Researcher: What is the target, and what do we know about it?

Modeller: It is a LexA repressor DNA-binding domain-containing protein from an unclassified Microbacterium, and the chain shown may be only one domain of it. LexA repressors are best known for holding bacterial DNA-damage response genes in check.
Target sequence: MTARARNTDPSTSHEAAAVAESSVAASQRAVLDILHEALMPLTDEEIVGYLRGQFSPSRVRTARGELQAQGLVEYAGTVKPPGKRTSCRTWIAKADVA

Researcher: Where on it does the binder sit?

Modeller: On a mixed surface. Helices supply Ile34, His36, Glu37, Ala38, Glu46, Gly49 and Tyr50. Loops add Leu39, Met40, Pro41, Arg52, Pro82, Gly83, Lys94 and Ala95, and strands add Glu74, Ala76, Ile92 and Ala93. So there are greasy patches with acidic residues among them, and a basic residue at Arg52.

Researcher: The binder is a nanobody of 121 residues, numbered straight along the chain.
Starting binder: QVQLQESGGGLVQAGGSLRLSCAASGRTFSILLMGWYRQAPGKERELVATILRSGAANYADSVRGRFTIARDNAKNTVYLQMNSLNPEDTAVYYCNAAERNEYYGPPYEYWGQGTQVTVSS
How does it hold on?

Modeller: In the model, the binder's CDR1 residues Leu32 and Leu33 cover target Met40. In CDR2, Thr50 hydrogen-bonds to target Tyr50, Leu52 lies against Glu37 and Tyr50, Ser54 hydrogen-bonds to Glu37, and Asn58 sits on Gly49 and Tyr50. CDR3 adds Ala98, Arg100 and Pro107 around Leu39, Met40 and Pro41. In the framework, Asp61 forms a salt bridge with target Arg52. The structures are computed, and so is the direction of every binding change; no measurement has confirmed any of it.

Researcher: Start with CDR2. How does Leu52Phe change affinity for the target?

Modeller: It probably lowers it, by a wide margin. Leu52 rests on target Glu37 and Tyr50, and with phenylalanine the model no longer finds a placement it trusts. Phenylalanine is bulkier and aromatic, so it may not fit the space leucine fills. The starting binder remains the running best.

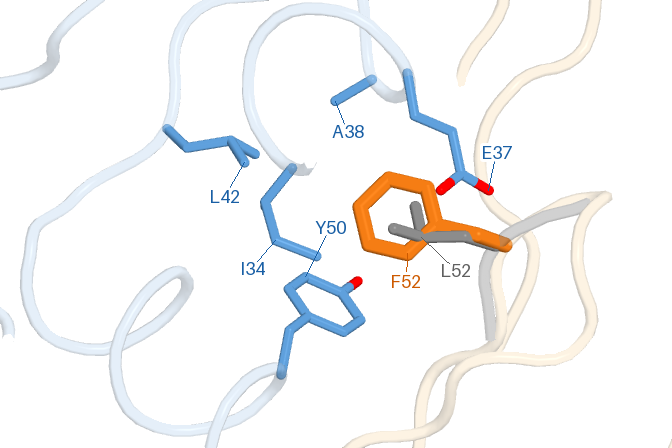
Leu52Phe laid onto the earlier design's pose, near target Ile34, Glu37, Ala38, Leu42 and Tyr50; the old side chain is gray, the new one orange and the target blue. These views use one predicted model apiece and draw its polar contacts as dashes; the text goes by what most predictions agree on, which may be fewer bonds.

Researcher: Tell me whether Asn58Gln, also in CDR2, leaves the binder binding the target better or worse than the running best.

Modeller: Worse, and the predicted drop is large. Asn58 lies against target Gly49 and Tyr50. In the mutant the whole binder is posed differently, and Gln58 only grazes Ala26, Ala30 and Gln54. Both side chains are polar amides, so the longer reach of glutamine is the likelier problem. The replacement is not kept.

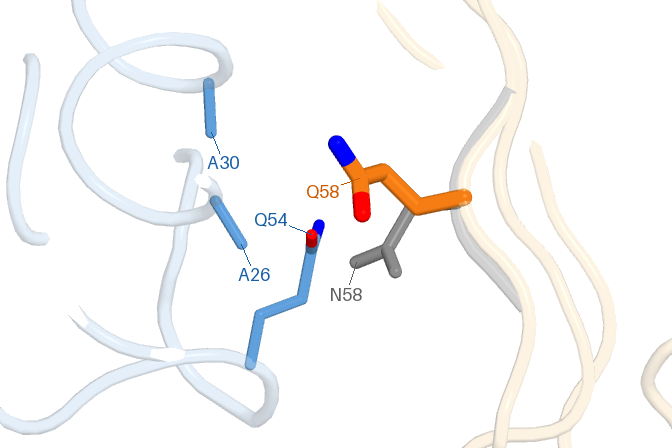
Asn58Gln, with the old binder laid onto the new pose, near target Ala26, Ala30 and Gln54.

Researcher: Next, a double mutant: Ala56Ile in CDR2 with Gly105Pro in CDR3. Is binding to the target worse or better with the pair?

Modeller: Better, according to the prediction, so both replacements are carried forward. Ala56 just brushes target Tyr50, while Ile56 rests on Ile34 and Tyr50. Gly105 has no steady contact, and Pro105 makes only light ones with Pro41, Ala76 and Thr78. Elsewhere, binder Arg45 and Trp111 now lie against target Pro82, but Arg53 loses its backbone hydrogen bond to Glu37 and Arg100 loses its firm contact with Leu39. The added greasy surface of isoleucine is a plausible help, but the two changes came together, so neither can take the credit.

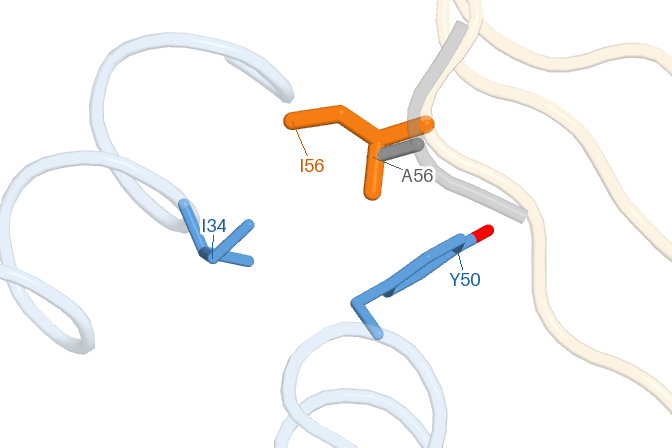
Ala56Ile, near target Ile34 and Tyr50.

Researcher: On that new running best, should I prioritize Arg100Gln, in CDR3, when choosing which binders to make?

Modeller: No, deprioritize it; predicted binding falls steeply. The contacts alone would suggest otherwise. Arg100 merely grazes target Leu39, whereas Gln100 touches Ala38, Leu39, Met40 and Leu42 and hydrogen-bonds to the backbone of Leu39 and Met40. But the binder adopts a different pose to make them, and the contact list doesn't explain why that pose scores so poorly. Arg100 stays.

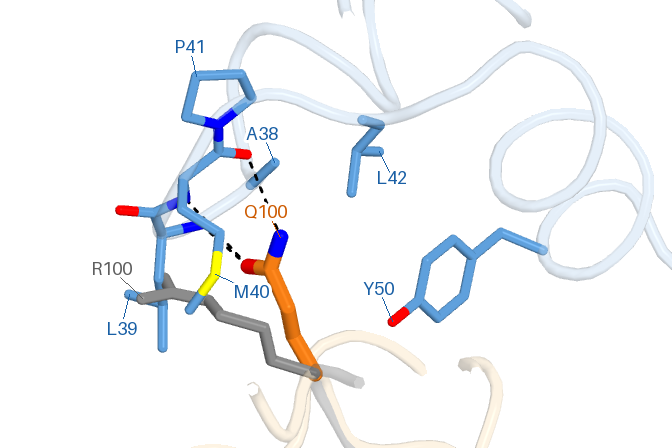
Arg100Gln, with the old binder laid onto the new pose, near target Ala38, Leu39, Met40, Pro41, Leu42 and Tyr50.

Researcher: Could I trouble you to assess whether Ser54Asp turns this binder into a better or a worse binder?

Modeller: A much worse one, as modelled. Ser54, in CDR2, hydrogen-bonds to target Glu37. With aspartate there, no dependable pose emerges. The likely reason is charge: aspartate and Glu37 are both negative and should repel each other. Serine is retained.

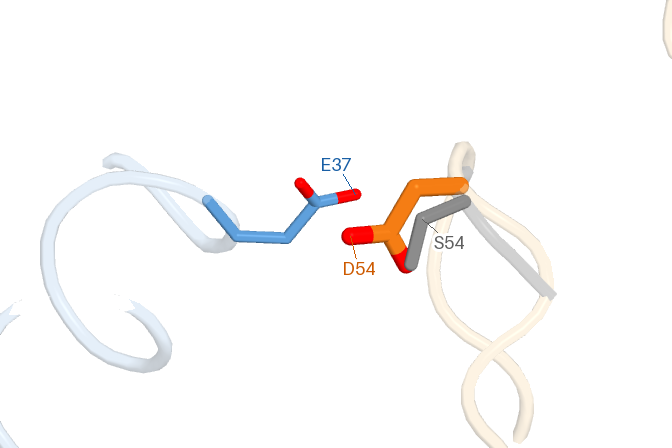
Ser54Asp laid onto the earlier design's pose, near target Glu37.

Researcher: Would it be possible for you to tell me how binding shifts, if at all, with the Arg53Asn, Tyr104Phe variant? One replacement is in CDR2, the other in CDR3.

Modeller: It shifts downward, and far, in the prediction. Neither Arg53 nor Tyr104 has a steady target contact in the running best, and the double mutant has no reliable pose to compare. The contacts therefore don't explain the loss, and this mutant can't say which replacement causes it. Neither is kept.

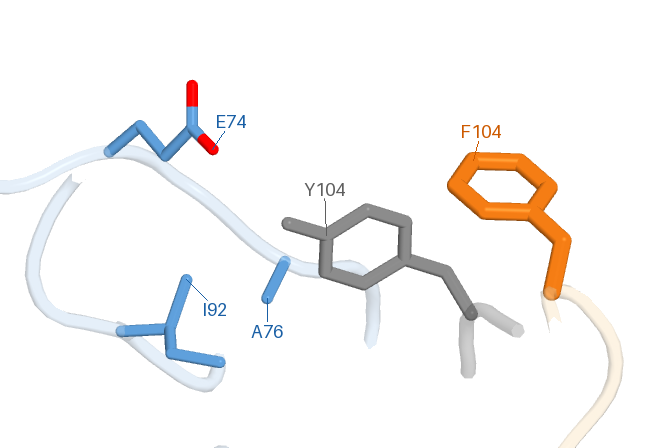
Tyr104Phe laid onto the earlier design's pose, near target Glu74, Ala76 and Ile92.

Researcher: Back to CDR2 for another pair. How does Thr50Arg with Ala57Ser change affinity for the target?

Modeller: It probably lowers it, plainly though not drastically. Thr50 hydrogen-bonds to target Tyr50; Arg50 gives that up and forms a salt bridge with Glu46 instead. Position 57 grazes Gly49 and Tyr50 either way. Binder Arg45 also loses its contact with target Pro82. Perhaps the new salt bridge doesn't repay what is lost, but the shares of the two replacements can't be separated. The running best stands.

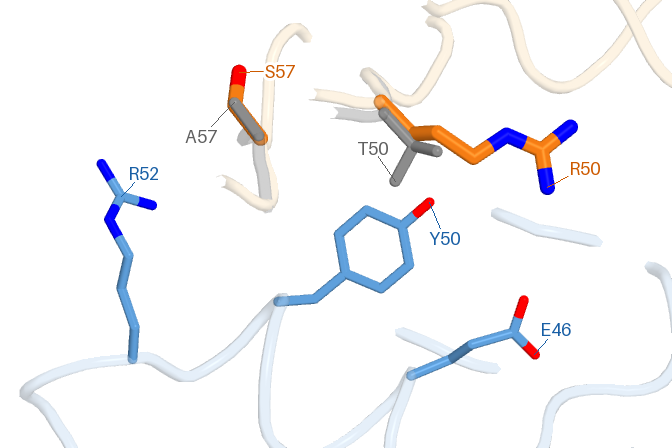
Thr50Arg and Ala57Ser, near target Glu46, Tyr50 and Arg52.

Researcher: Tell me whether Ala57Met alone leaves the binder binding the target better or worse than the running best.

Modeller: Worse, by a large predicted margin. Met57 still only skims target Gly49 and Tyr50, as Ala57 does, but the pose shifts and Ser54 loses its hydrogen bond to Glu37. Methionine is much larger than alanine, so it may push the loop out of place. Alanine remains.

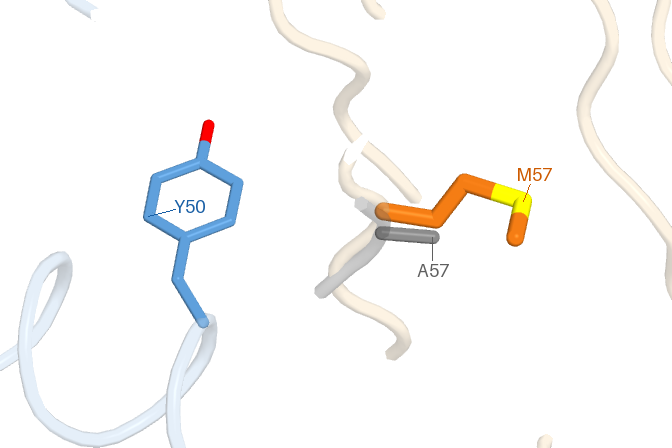
Ala57Met, near target Tyr50.

Researcher: Position 54 again, this time with a basic residue. Is binding to the target worse or better with Ser54Lys?

Modeller: Better, the model suggests, so lysine joins the running best. Ser54's side-chain hydrogen bond to target Glu37 goes. In its place, Lys54 lies along Glu37 and makes a hydrogen bond to it through its own backbone. Lysine is positive and Glu37 negative, so attraction probably helps, which also fits the poor showing of aspartate here. The model doesn't list a formal salt bridge, though.

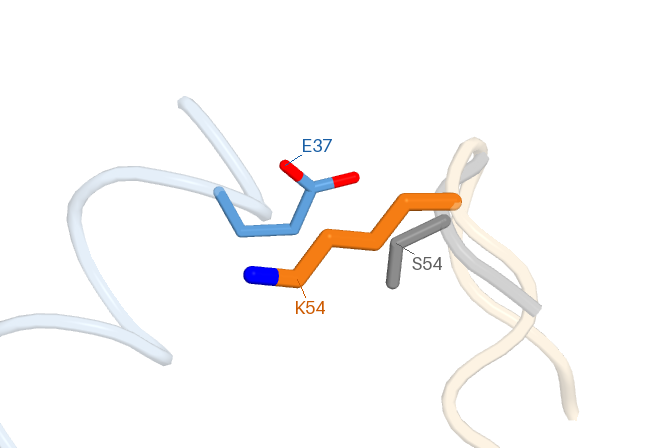
Ser54Lys, near target Glu37.

Researcher: Should I prioritize Ile56Leu when choosing which binders to make?

Modeller: No, deprioritize it; binding is predicted to fall sharply. Ile56 touches both target Ile34 and Tyr50, while Leu56 keeps only Ile34. Binder Leu52 picks up a contact with Ile34, which evidently doesn't compensate. The two side chains are equally greasy and equal in size, so the difference probably lies in their shape. Isoleucine stays.

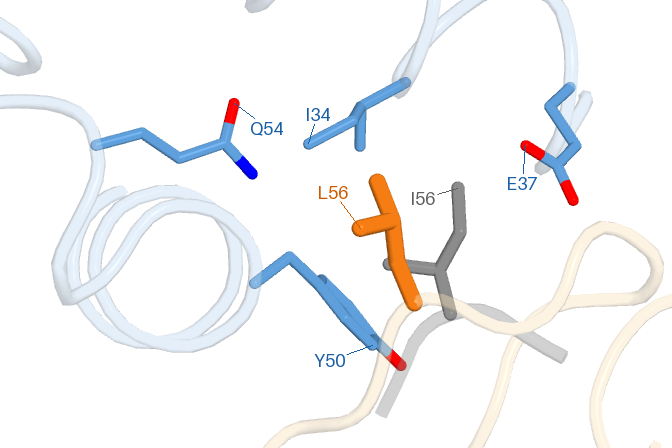
Ile56Leu, near target Ile34, Glu37, Tyr50 and Gln54.

Researcher: Could I trouble you to assess whether Leu33Trp, in CDR1, turns this binder into a better or a worse binder?

Modeller: A far worse one, by prediction. Leu33 makes light contact with target Met40 and Tyr50, and Trp33 presses more firmly on Met40 but no longer reaches Tyr50. Tryptophan is much larger than leucine, so crowding is a reasonable guess, though the contacts don't prove it. Leu33 is kept.

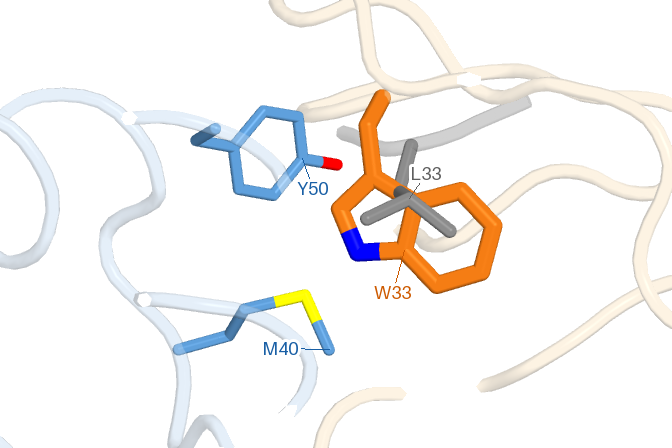
Leu33Trp, near target Met40 and Tyr50.

Researcher: Would it be possible for you to tell me how binding shifts, if at all, with the Leu52Tyr variant of this binder?

Modeller: It shifts downward, a long way, in the model. In the running best Leu52 covers target Glu37, Ala38 and Tyr50, and the tyrosine mutant yields no trustworthy pose. Like phenylalanine, tyrosine is a larger, aromatic side chain, and it may be too big here. Leucine holds its place.

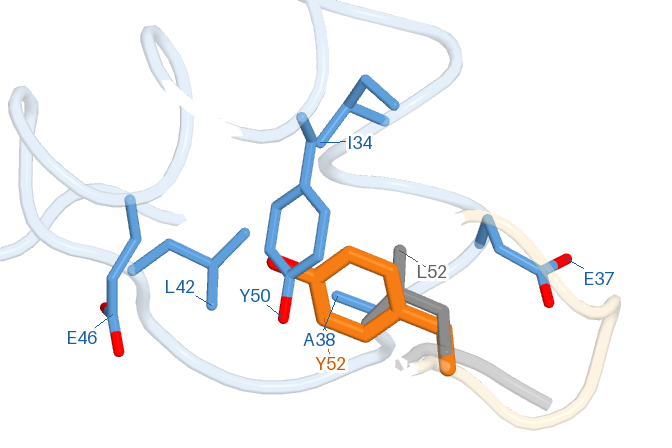
Leu52Tyr laid onto the earlier design's pose, near target Ile34, Glu37, Ala38, Leu42, Glu46 and Tyr50.

Researcher: Turn to CDR3. How does Pro105Ala change affinity for the target?

Modeller: It probably raises it, so Ala105 enters the running best. Pro105 rests on target Ala76 and Gly77, and Ala105 merely grazes Pro41. The gain appears next door: binder Tyr103 now lies on Leu39 and Ile92, and its side chain hydrogen-bonds to the backbone of Ala93. Alanine is smaller and less rigid than proline, which may let Tyr103 settle there.

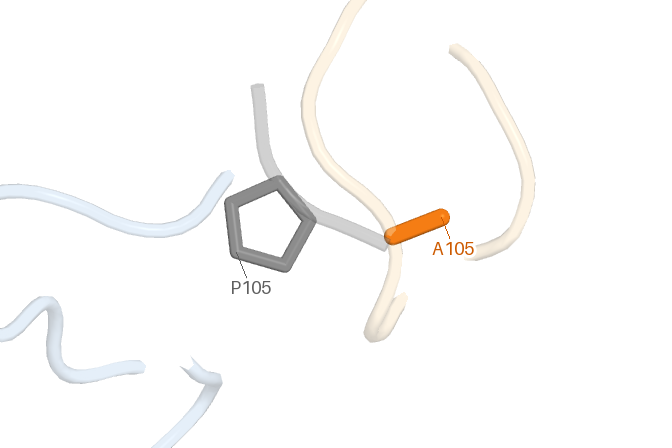
Pro105Ala, with the old binder laid onto the new pose; no target residue is close enough to be drawn.

Researcher: Tell me whether Tyr104Gly leaves the binder binding the target better or worse than the running best.

Modeller: Neither; predicted binding looks about equal. That is surprising, because Tyr104 touches target Glu74, Ile92 and Ala95 and its side chain hydrogen-bonds to the backbone of Ala95. Gly104 only skims Pro41, Ala76 and Ile92. The lost contacts don't account for the level result; perhaps they contribute little. With no gain, Tyr104 stays in the running best.

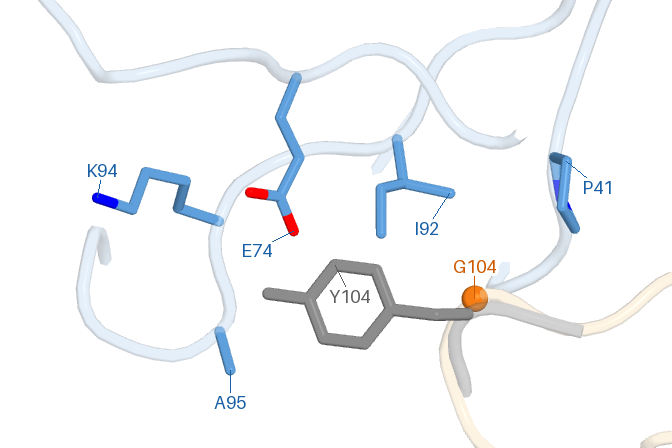
Tyr104Gly, near target Pro41, Glu74, Ile92, Lys94 and Ala95.

Researcher: Is binding to the target worse or better with Leu52Thr and Pro107Ala together?

Modeller: Worse, and by a lot, in the prediction. Leu52 covers target Glu37, Ala38 and Tyr50, and Pro107, in CDR3, rests on Met40. The double mutant has no dependable pose. Both replacements trim greasy surface, which may be the cause, but the pair doesn't show how much each one costs. Both original residues remain.

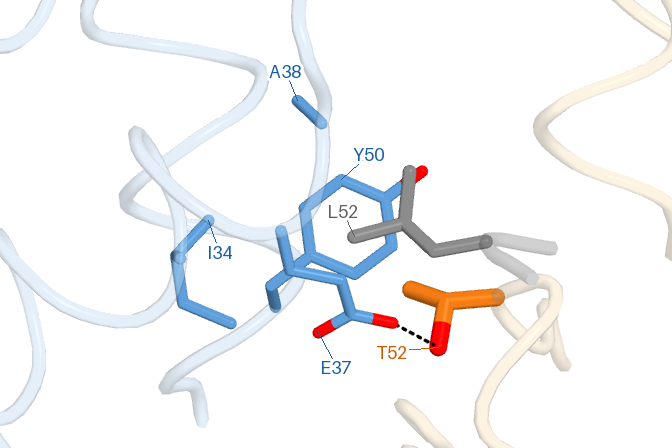
Leu52Thr, near target Ile34, Glu37, Ala38 and Tyr50.

Researcher: Should I prioritize Leu52Pro when choosing which binders to make?

Modeller: No, deprioritize it; modelled binding falls heavily. Leucine's contacts with target Glu37, Ala38 and Tyr50 have no reliable counterpart in the mutant. Proline is smaller and more rigid, so it probably can't fill the same space. Leu52 stays.

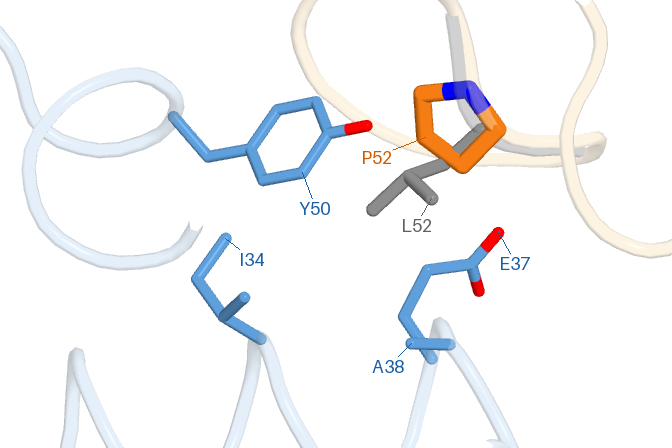
Leu52Pro laid onto the earlier design's pose, near target Ile34, Glu37, Ala38 and Tyr50.

Researcher: Could I trouble you to assess whether Leu52Glu turns this binder into a better or a worse binder?

Modeller: A much worse one, the prediction says. Again no credible pose replaces leucine's contacts. Glutamate would put a negative charge beside target Glu37, also negative, and it gives up leucine's greasy character, so a penalty is expected. The running best is unchanged.

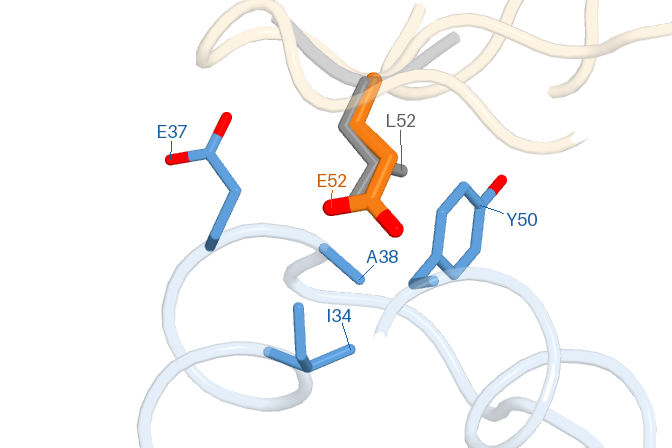
Leu52Glu laid onto the earlier design's pose, near target Ile34, Glu37, Ala38 and Tyr50.

Researcher: Would it be possible for you to tell me how binding shifts, if at all, with the Leu52Gly variant?

Modeller: It shifts downward, again by a large predicted step. Glycine has no side chain to cover target Glu37, Ala38 and Tyr50, and the model finds no firm pose without one. Losing that greasy bulk is the likely reason. Leucine is kept.

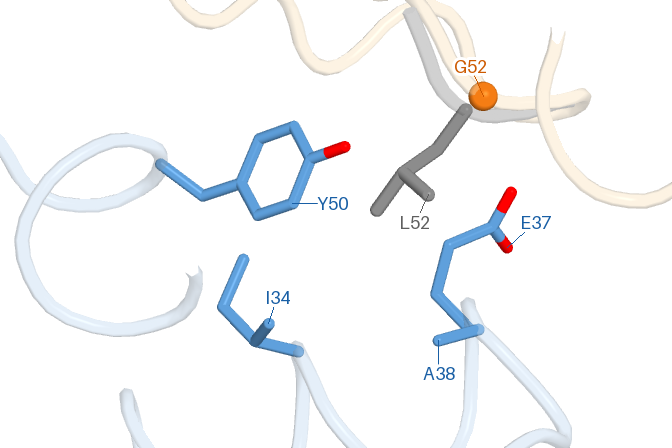
Leu52Gly laid onto the earlier design's pose, near target Ile34, Glu37, Ala38 and Tyr50.

Researcher: And in CDR3, how does Ala105Leu change affinity for the target?

Modeller: It probably leaves it about unchanged. Ala105 and Leu105 both just graze target Pro41, so the larger side chain finds nothing new to hold, which fits the level result. Ala105 stays.

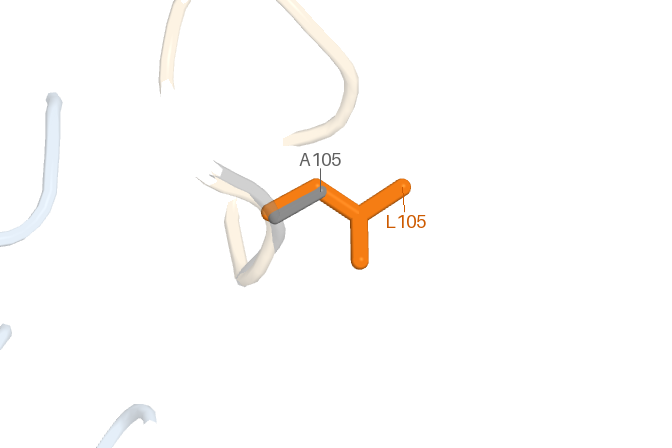
Ala105Leu; no target residue is close enough to be drawn.

Researcher: Which design stands as the best overall, then?

Modeller: The one carrying Ser54Lys, Ala56Ile and alanine in place of the original Gly105. It is predicted to bind far better than the starting binder, and the model places its interface with confidence.
Best design: QVQLQESGGGLVQAGGSLRLSCAASGRTFSILLMGWYRQAPGKERELVATILRKGIANYADSVRGRFTIARDNAKNTVYLQMNSLNPEDTAVYYCNAAERNEYYAPPYEYWGQGTQVTVSS

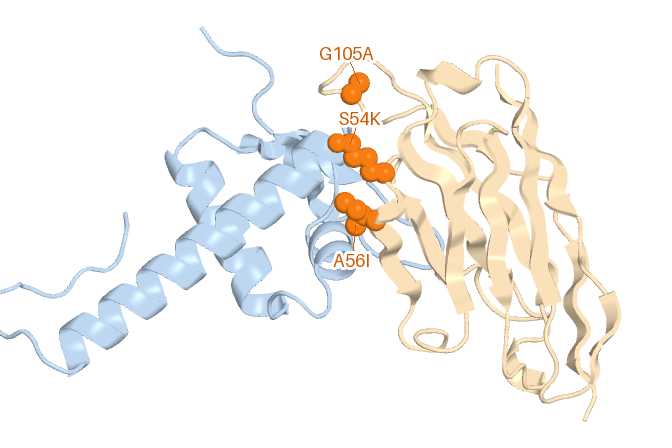
The whole final complex, target pale blue and binder pale orange, with the side chains that differ from the start as orange spheres.

Researcher: What does this target want from a binder?

Modeller: Above all, the predictions favor leucine at binder position 52, against target Glu37, Ala38 and Tyr50. Phenylalanine, tyrosine, proline, glutamate and glycine each come out far worse, as does threonine, though that was tried only alongside Pro107Ala.

Researcher: And around it in CDR2?

Modeller: Position 54 faces Glu37 and favors a positive side chain: lysine is predicted to beat serine, and aspartate does badly. Position 56 favors isoleucine over leucine, against Ile34 and Tyr50; its advantage over alanine is less certain, because it arrived with a second change. Position 58 favors asparagine over the longer glutamine, and position 57 is better small than filled with methionine. Thr50 looks preferable to arginine, but that test also included Ala57Ser.

Researcher: What about the other loops?

Modeller: In CDR1, leucine at 33 is favored over tryptophan near Met40. In CDR3, Arg100 is favored over glutamine for reasons the contacts don't reveal. Position 105 prefers alanine to proline and tolerates leucine. Tyr103 makes good modelled contacts with Leu39, Ile92, Ala93 and Ala95, but it was never replaced, so its importance is untested. Tyr104 can apparently become glycine at little cost. That makes Arg53Asn the likelier culprit in the earlier double mutant, without proving it.

Researcher: And what should a designer avoid?

Modeller: Negative charge next to Glu37, bulky side chains at positions 33, 52 and 57, and counting contacts as if they were affinity. Gln100 gains contacts and is predicted to do far worse, while Gly104 loses them and holds level.